The target is large ribosomal subunit protein uL1 from Methanoculleus marisnigri.

Target sequence: MVDKTSIQEAVKTALSKAPERKFKESVDITVNLRNIDMSQPKNRIDETIHLPNGFDNVKIAVLGKGDIVTQAKEVNVDLIIGPEEIERLGGEPREARKVAGEYRFFLAETAMMPLVGRYLGVRLGPRGRMPMPVPQGMDIRPIVQRLRSSVKIRTKDKKVFHTKVGTSGMEPEQIAENIDAVLHRVESVLESGTMNIHSVYVKTTMGPAVRVI

Starting nanobody, numbered sequentially along its chain: EVQLVESGGGVVQPGRSLRLSCAASGFSFEFSTMHWVRQAPGKGLEWIGNIFPYQFALYNPSLKSLVTISRDDSTNTLYLQMNSLRAEDTAIYYCARAYEGGGYDGDLNSLYSWGKGTLVTVSS

Predicted complex (target, then binder):
């Protein structure tokens, strides 16, 4: 398996080749797989991974009313919507689709789940964005904080996935640790582990791809 | 590789209680919705219930009063507590994993990783 030093050198190269910018760019990886039949659903990857070095504030939506809203405000959740807005979005397919694409994680008070299923299920389900139900009275603040440092990886029927692993303002070592965490999870979920990984590339948003593996 | 290993099955007398365990490895257990399913001899699969990442469980209404599903994310272990066991509870009990978003509506077809099962026999 690729050691952290090799990952770090590839990250340094990708950062050095990026055009100079006054704002932070995302740093992404592409992981190409091999020797695996993705037509079989059991072989597909659908994982949420907690990264050791958080970067951007991952966008989180909370669906509910009452106490969960108060808690969501305390931790600056990016979108808070109640039952009336859930119903309204059900009638606005383009807006619902935009919300489904913009927010990474969804939490819903359990009472909202029937409404979510009815009005938003067709938009959220196929994108892997169905909310995690949260019982009334549960403290969501630690949950939100952990999700802020998490990414989803999902292959569907293809032997490739892409994910963000940092920003250009982070130390290359921090980004390399995040990449290492993603690659270890991929090895863990796949039947042949390392043998299922064909290649890994790292790049900034506007920069060229650099081969890690 | 994803692995699910059930344990705790065996022969038990009617009216007694039994706790089954499912040891999980090779995936993000803490973010996964986990399920218990059983199959009585000569019958189809019967969904028992599930548990979402934050200890929220849903149950088959016909079994709701008899079972409790829990999880320990620190040990990657899923549990099924069964009480007041009856002869009709004799079955092979499976734990299963749904992908994110799967199992929300109780659809067994959304369950992609299955254990080998553990046999529970309720008899005098």
């Amino acid at each position: 398996m690729v050691d952290k030093t090799s990952i770090q050198e590839a990250v340094k190269t990708a950062l050095s080749k990026a055009p100079e910018r006054k704002f932070k760019e995302s740093v992404d990886i592409t992981v190409n797989l091999r020797n695996i039949d993705m037509s079989q659903p059991k072989n597909r990857i659908d994982e949420t991974i907690h990264l050791p070095n958080g970067f951007d504030n991952v966008k989180i939506a909370v669906l509910g009313k009452g106490d969960i809203v108060t808690q969501a405000k305390e931790v600056n959740v990016d979108l808070i919507i109640g039952p009336e807005e859930i119903e309204r979005l059900g009638g606005e397919p383009r807006e619902a689709r935009k919300v489904a694409g913009e927010y990474r994680f969804f939490l819903a008070e359990t009472a909202m789940m029937p409404l979510v299923g009815r009005y938003l299920g067709v938009r959220l389900g196929p994108r892997g964005r169905m909310p995690m139900p949260v019982p009334q009275g549960m403290d969501i603040r630690p949950i939100v904080q952990r999700l802020r440092s998490s990414v989803k990886i999902r292959t569907k029927d293809k032997k490739v996935f892409h994910t963000k692993v940092g920003t250009s303002g982070m130390e290359p070592e921090q980004i390399a640790e995040n990449i290492d965490a993603v690659l270890h999870r991929v090895e863990s979920v796949l039947e042949s582990g390392t043998m299922n990984i064909h290649s890994v590339y790292v790049k900034t948003t506007m920069g060229p791809a650099v081969r890690v593996i | 590789e994803v692995q699910l290993v059930e344990s705790g099955g065996g022969v038990v007398q009617p009216g007694r209680s039994l706790r089954l365990s499912c040891a999980a490895s090779g995936f993000s257990f803490e973010f996964s919705t986990m399920h218990w399913v059983r199959q009585a001899p000569g019958k189809g699969l019967e969904w028992i219930g599930n548990i979402f990442p934050y200890q929220f469980a849903l149950y088959n209404p016909s079994l709701k009063s008899l079972v409790t599903i829990s999880r320990d994310d620190s040990t990657n272990t899923l549990y099924l507590q069964m009480n007041s066991l009856r002869a009709e509870d004799t079955a092979i009990y499976y734990c299963a994993r749904a992908y994110e978003g799967g199992g929300y509506d109780g659809d067994l077809n959304s369950l992609y990783s299955w254990g080998k099962g553990t046999l529970v026999t309720v008899s005098s």

No affinity measurements support what follows; structures and binding outcomes alike are predictions.

## Design 1: position 100

The change p.Glu100Gln, in CDR3, is expected to help, and this design becomes the incumbent. Glu100 forms a salt bridge with target Lys152 and a hydrogen bond with Thr48, but lies against the negatively charged Asp46. Glutamine gives up the first two interactions while keeping the packing and backbone hydrogen bond with Asp46. Relief of charge repulsion probably outweighs the losses.

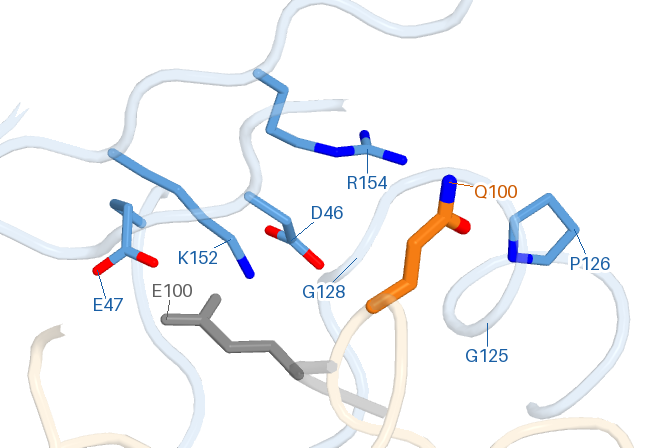
The p.Glu100Gln site, with the old side chain gray, the new one orange and target residues, including Asp46 and Lys152, blue. In every panel, a dashed line is a polar contact in that particular model; the discussion ignores those that don't recur across predictions.

## Design 2: position 56

In CDR2, p.Phe56His is also expected to help and is carried forward. Phe56 rests on target Thr110, Pro133 and Pro135; the smaller, more polar histidine meets Pro135, Gly137 and Met138. The pose shifts, bringing binder Phe31 against target Ile143 and Arg146 while binder Tyr54 leaves Met132 and Met138. The benefit may come from this reseating as much as from the histidine's own contacts.

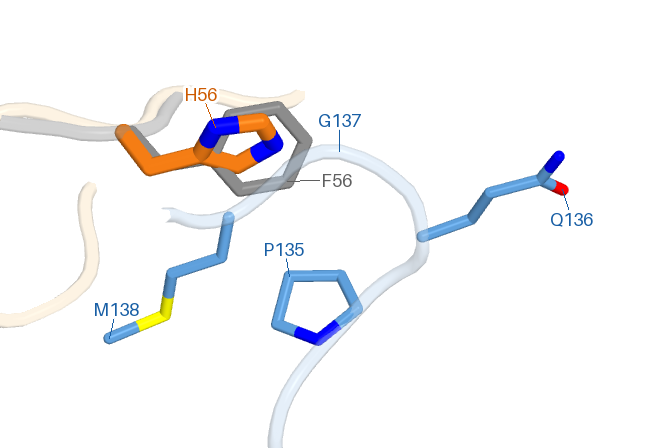
The p.Phe56His site beside target Pro135, Gly137 and Met138, with the old binder laid onto the new pose.

## Design 3: position 28

With p.Ser28Lys, in CDR1, the change is expected to hurt badly. Ser28 hydrogen-bonds to target Glu47 through both backbone and side chain, and also to the backbone of Thr48. The variant cannot be placed reliably on the target. Lysine might seem a good partner for Glu47, but is probably too long to reproduce these close bonds.

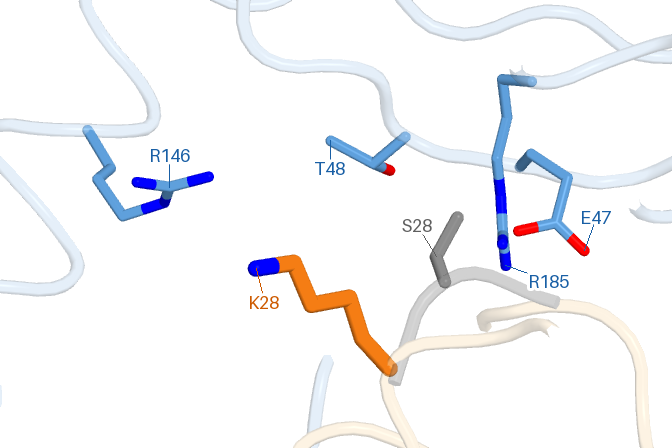
The p.Ser28Lys site with target Glu47, Thr48, Arg146 and Arg185.

## Design 4: position 31

Also in CDR1, p.Phe31Ala is expected to hurt severely. The incumbent's ring sits among target Thr48, His50, Ile143, Arg146 and Leu147. With alanine, no dependable binding arrangement emerges, presumably because a methyl group leaves most of that surface uncovered.

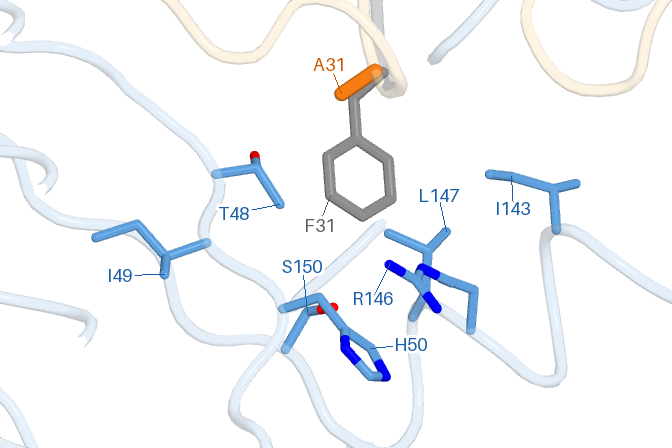
The p.Phe31Ala variant laid onto the earlier pose, near target Thr48, His50 and Leu147.

## Design 5: position 28

The change p.Ser28Leu is expected to hurt a great deal. Leucine adds branched bulk and has no hydroxyl to offer target Glu47 or the Thr48 backbone. That mismatch is a plausible cause, although the complex is too uncertain to assign new contacts.

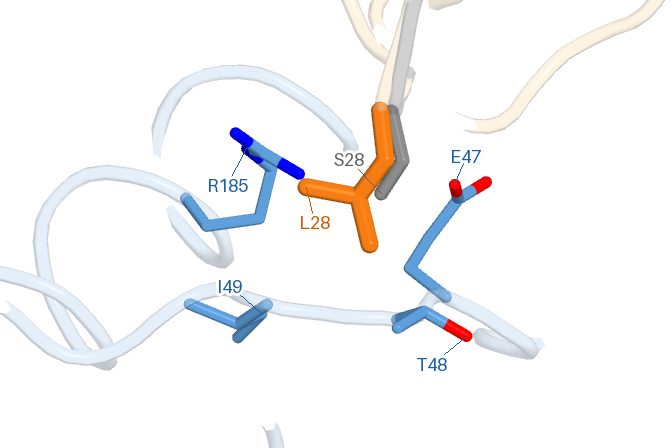
The p.Ser28Leu variant laid onto the earlier pose, beside target Glu47, Thr48 and Ile49.

## Design 6: position 52

In CDR2, p.Phe52Asp is expected to hurt sharply. Phe52 covers a nonpolar patch formed by target Pro133, Pro135 and Met138, and the variant finds no convincing orientation. A short carboxylate would cover less of this patch and be costly to strip of water.

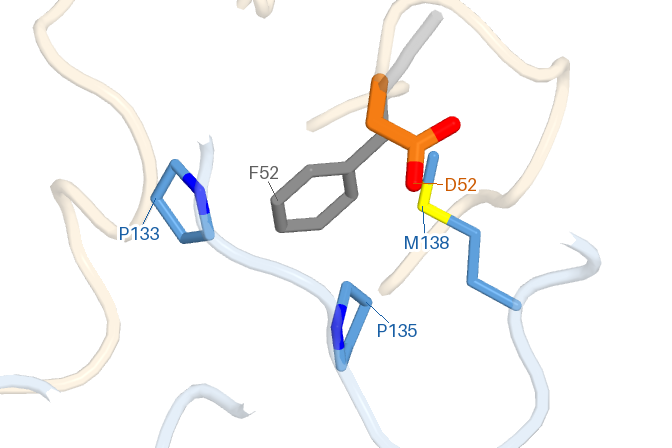
The p.Phe52Asp variant laid onto the earlier pose, with target Pro133, Pro135 and Met138.

## Design 7: position 104

The CDR3 change p.Tyr104Met is expected to hurt greatly. Tyr104 lies against target Thr110, Met113 and Pro133; with methionine, the binder's placement becomes unreliable. Hydrophobicity alone seems insufficient here, and the broad, rigid ring may be what matters.

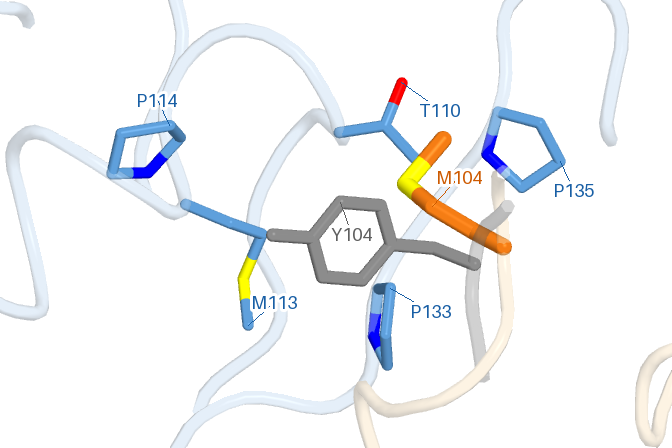
The p.Tyr104Met variant laid onto the earlier pose, near target Thr110, Met113 and Pro133.

## Design 8: position 28

Back in CDR1, p.Ser28Asp is expected to hurt badly. Aspartate is fairly small and polar, but it puts a negative charge where serine bonds to target Glu47. Repulsion is a reasonable inference, though there is no trustworthy model of the complex to confirm it.

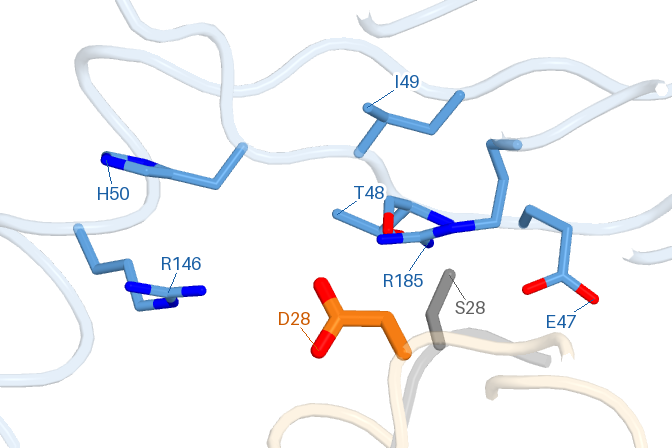
The p.Ser28Asp site with target Glu47, Thr48 and Arg185.

## Design 9: position 99

In CDR3, p.Tyr99Arg is expected to help, and it joins Gln100 and His56 in the incumbent. Neither the outgoing tyrosine nor the arginine holds a persistent contact with the target. Elsewhere, target Arg185 trades a hydrogen bond with binder Ser28 for one with the backbone of binder Phe27. These contacts do not explain the gain.

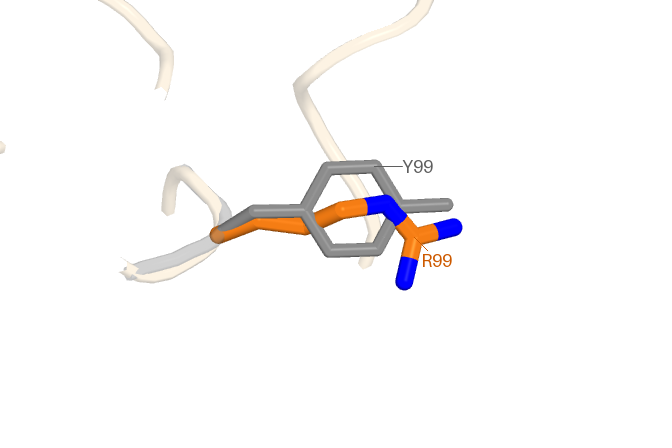
The p.Tyr99Arg site, with no target residue near enough to draw.

## Design 10: position 31

Adding a hydroxyl through p.Phe31Tyr is expected to hurt severely. Tyrosine retains the contacts with target Thr48, His50, Arg146 and Leu147, reaches Ile143 and hydrogen-bonds to Ser150. The contacts alone therefore give no reason for the loss. Perhaps accommodating the hydroxyl costs more than its bond returns.

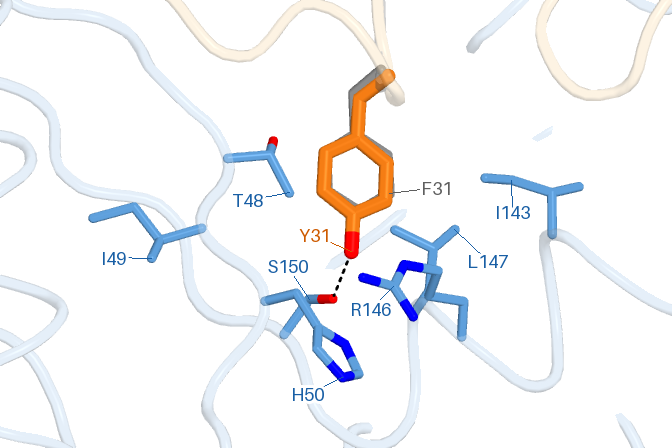
The p.Phe31Tyr site among target Thr48, His50, Leu147 and Ser150.

## Design 11: position 52

The change p.Phe52Trp is expected to hurt. Phe52 now contacts target Pro135 and Met138, and tryptophan adds Pro133. However, binder Pro53 loses target Met132, and binder Gln100 loses the hydrogen bonds it has by now formed with the backbones of target Gly128 and Met130. The larger ring apparently fits at the expense of other contacts.

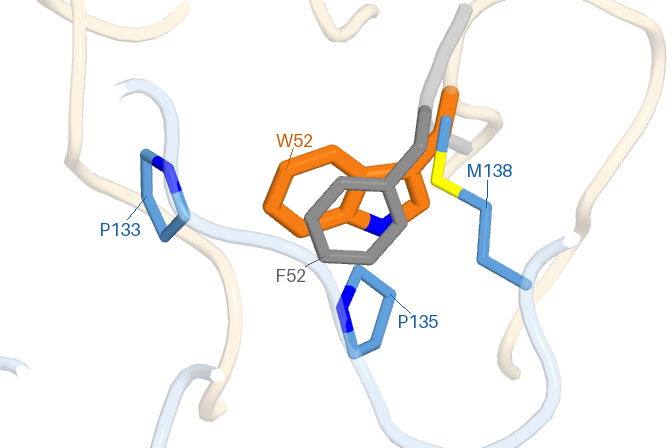
The p.Phe52Trp site with target Pro133, Pro135 and Met138.

## Design 12: position 54

Nearby in CDR2, p.Tyr54Trp is expected to hurt as well. Tyr54 rests against target Pro142 and Ile143, whereas tryptophan exchanges Pro142 for Met132. Binder His56 and Leu58 lose their contacts with target Gly137 and Pro135, respectively, suggesting that the added bulk unsettles the loop.

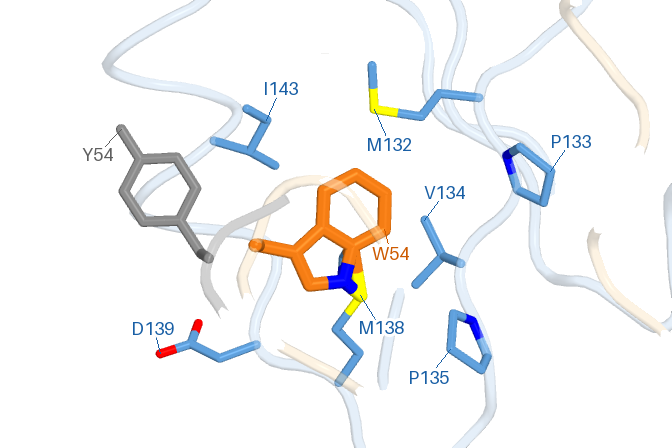
The p.Tyr54Trp site near target Met132, Pro135 and Ile143.

## Design 13: position 26

At the start of CDR1, p.Gly26Leu is expected to hurt. Glycine only grazes target Ser188 and Val189, while leucine settles against Val189. In exchange, backbone hydrogen bonds disappear between binder Glu1 and target Ser188, and between binder Phe27 and target Arg185. Glycine may permit the close approach these bonds require.

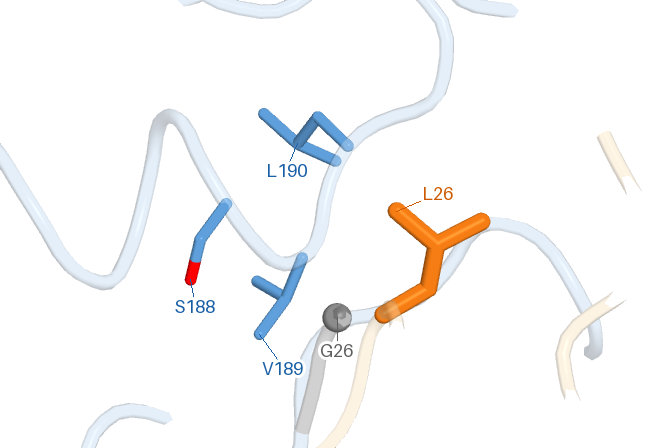
The p.Gly26Leu site with target Ser188, Val189 and Leu190.

## Design 14: position 101

In CDR3, p.Gly101Glu is expected to hurt greatly. Gly101 lightly brushes target Met113, Met130, Pro131 and Pro133. Glutamate leans on Met130 and forms a salt bridge with target Arg154, but also approaches Asp46. The pose shifts, and binder Phe52 loses target Pro135 and Met138. Both charge repulsion and added bulk could contribute.

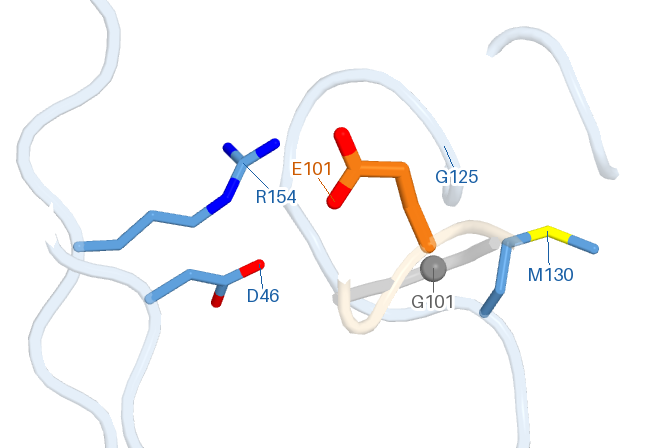
The p.Gly101Glu site near target Asp46, Met130 and Arg154, with the old binder laid onto the new pose.

## Design 15: position 28

The change p.Ser28Phe is expected to hurt a great deal. The backbone hydrogen bond to target Glu47 survives, and the ring contacts Glu47, Ile49 and Arg185. Serine's side-chain bonds are gone, however, as is the bond from binder Glu1 to target Ser188. Extra packing seems a poor substitute for a small, well-placed hydroxyl.

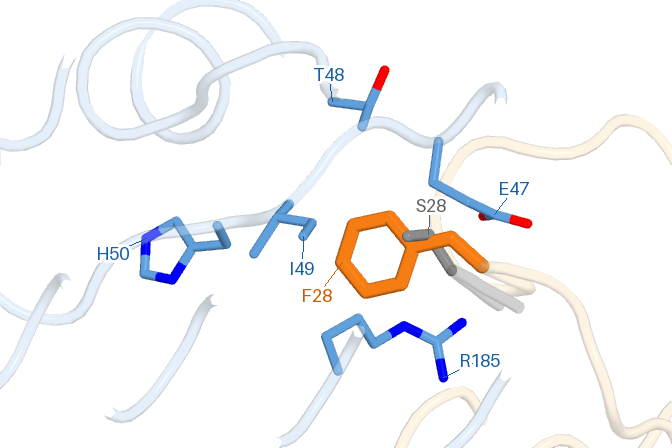
The p.Ser28Phe site with target Glu47, Ile49 and Arg185.

## Design 16: position 27

Next door, p.Phe27Lys is expected to hurt. Lysine touches target Glu47 and Val189, but the backbone bond that Phe27 makes to target Arg185 is lost. So are the backbone bonds from binder Glu1 and Ser28 to target Ser188 and Glu47, respectively. Phenylalanine may help hold this stretch of CDR1 in shape.

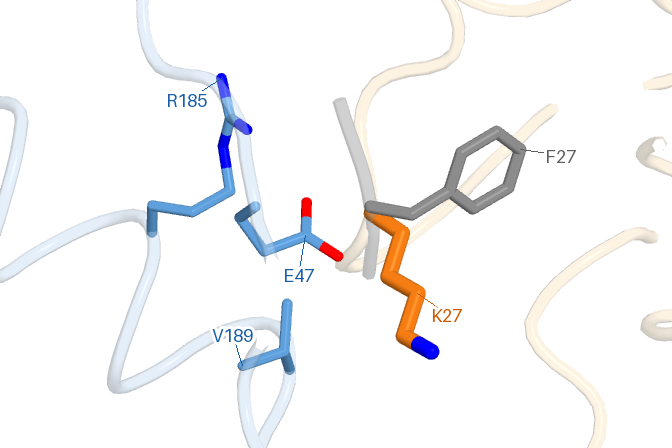
The p.Phe27Lys site with target Glu47, Arg185 and Val189.

## Design 17: position 31

Enlarging the ring with p.Phe31Trp is expected to hurt severely. Tryptophan keeps target Thr48, Arg146 and Leu147 but trades His50 for Met132. Binder Phe27 loses its bond to target Arg185, and binder Leu58 leaves target Pro135. Taken with alanine and tyrosine, this suggests a site closely matched to phenylalanine.

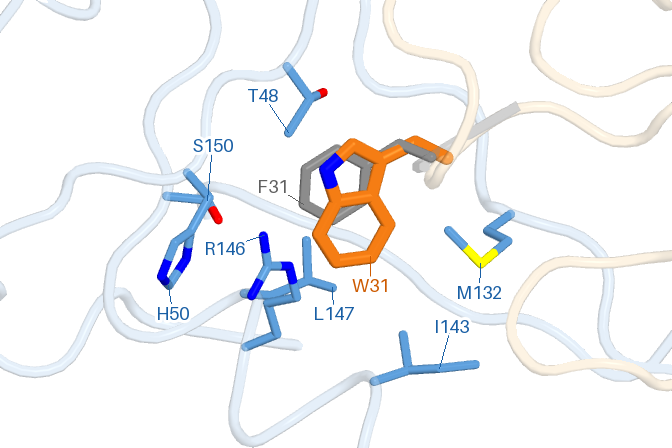
The p.Phe31Trp site among target Thr48, His50, Met132 and Leu147.

## The final incumbent

Design 9 ranks best overall. Together, p.Phe56His, p.Tyr99Arg and p.Glu100Gln are expected to help greatly relative to the start, and the interface is predicted with confidence.

Final sequence: EVQLVESGGGVVQPGRSLRLSCAASGFSFEFSTMHWVRQAPGKGLEWIGNIFPYQHALYNPSLKSLVTISRDDSTNTLYLQMNSLRAEDTAIYYCARARQGGGYDGDLNSLYSWGKGTLVTVSS

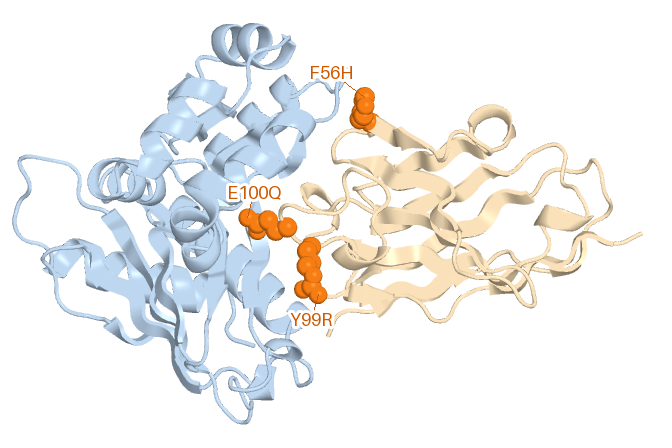
The whole final complex, with the target pale blue, the binder pale orange and the changed side chains His56, Arg99 and Gln100 as orange spheres.

## What this target wants

In CDR1, the predictions favor a small hydroxyl at binder position 28, facing target Glu47 and Thr48, and an unsubstituted phenyl ring at 31, against target His50, Arg146 and Leu147. Keeping binder Gly26 and Phe27 appears to preserve the surrounding backbone hydrogen bonds.

In CDR2, they favor single rings, Phe52, Tyr54 and His56, over the largely nonpolar target surface running from Pro135 to Ile143. In CDR3, they favor aromatic Tyr104, neutral polar Gln100 and compact Gly101. Arg99 is preferred to tyrosine, though no direct contact accounts for that.

The predictions argue against acidic side chains near target Asp46 and Glu47 or on the Pro135 patch, against tryptophan at binder positions 31, 52 and 54, and against gaining local packing at the cost of existing hydrogen bonds.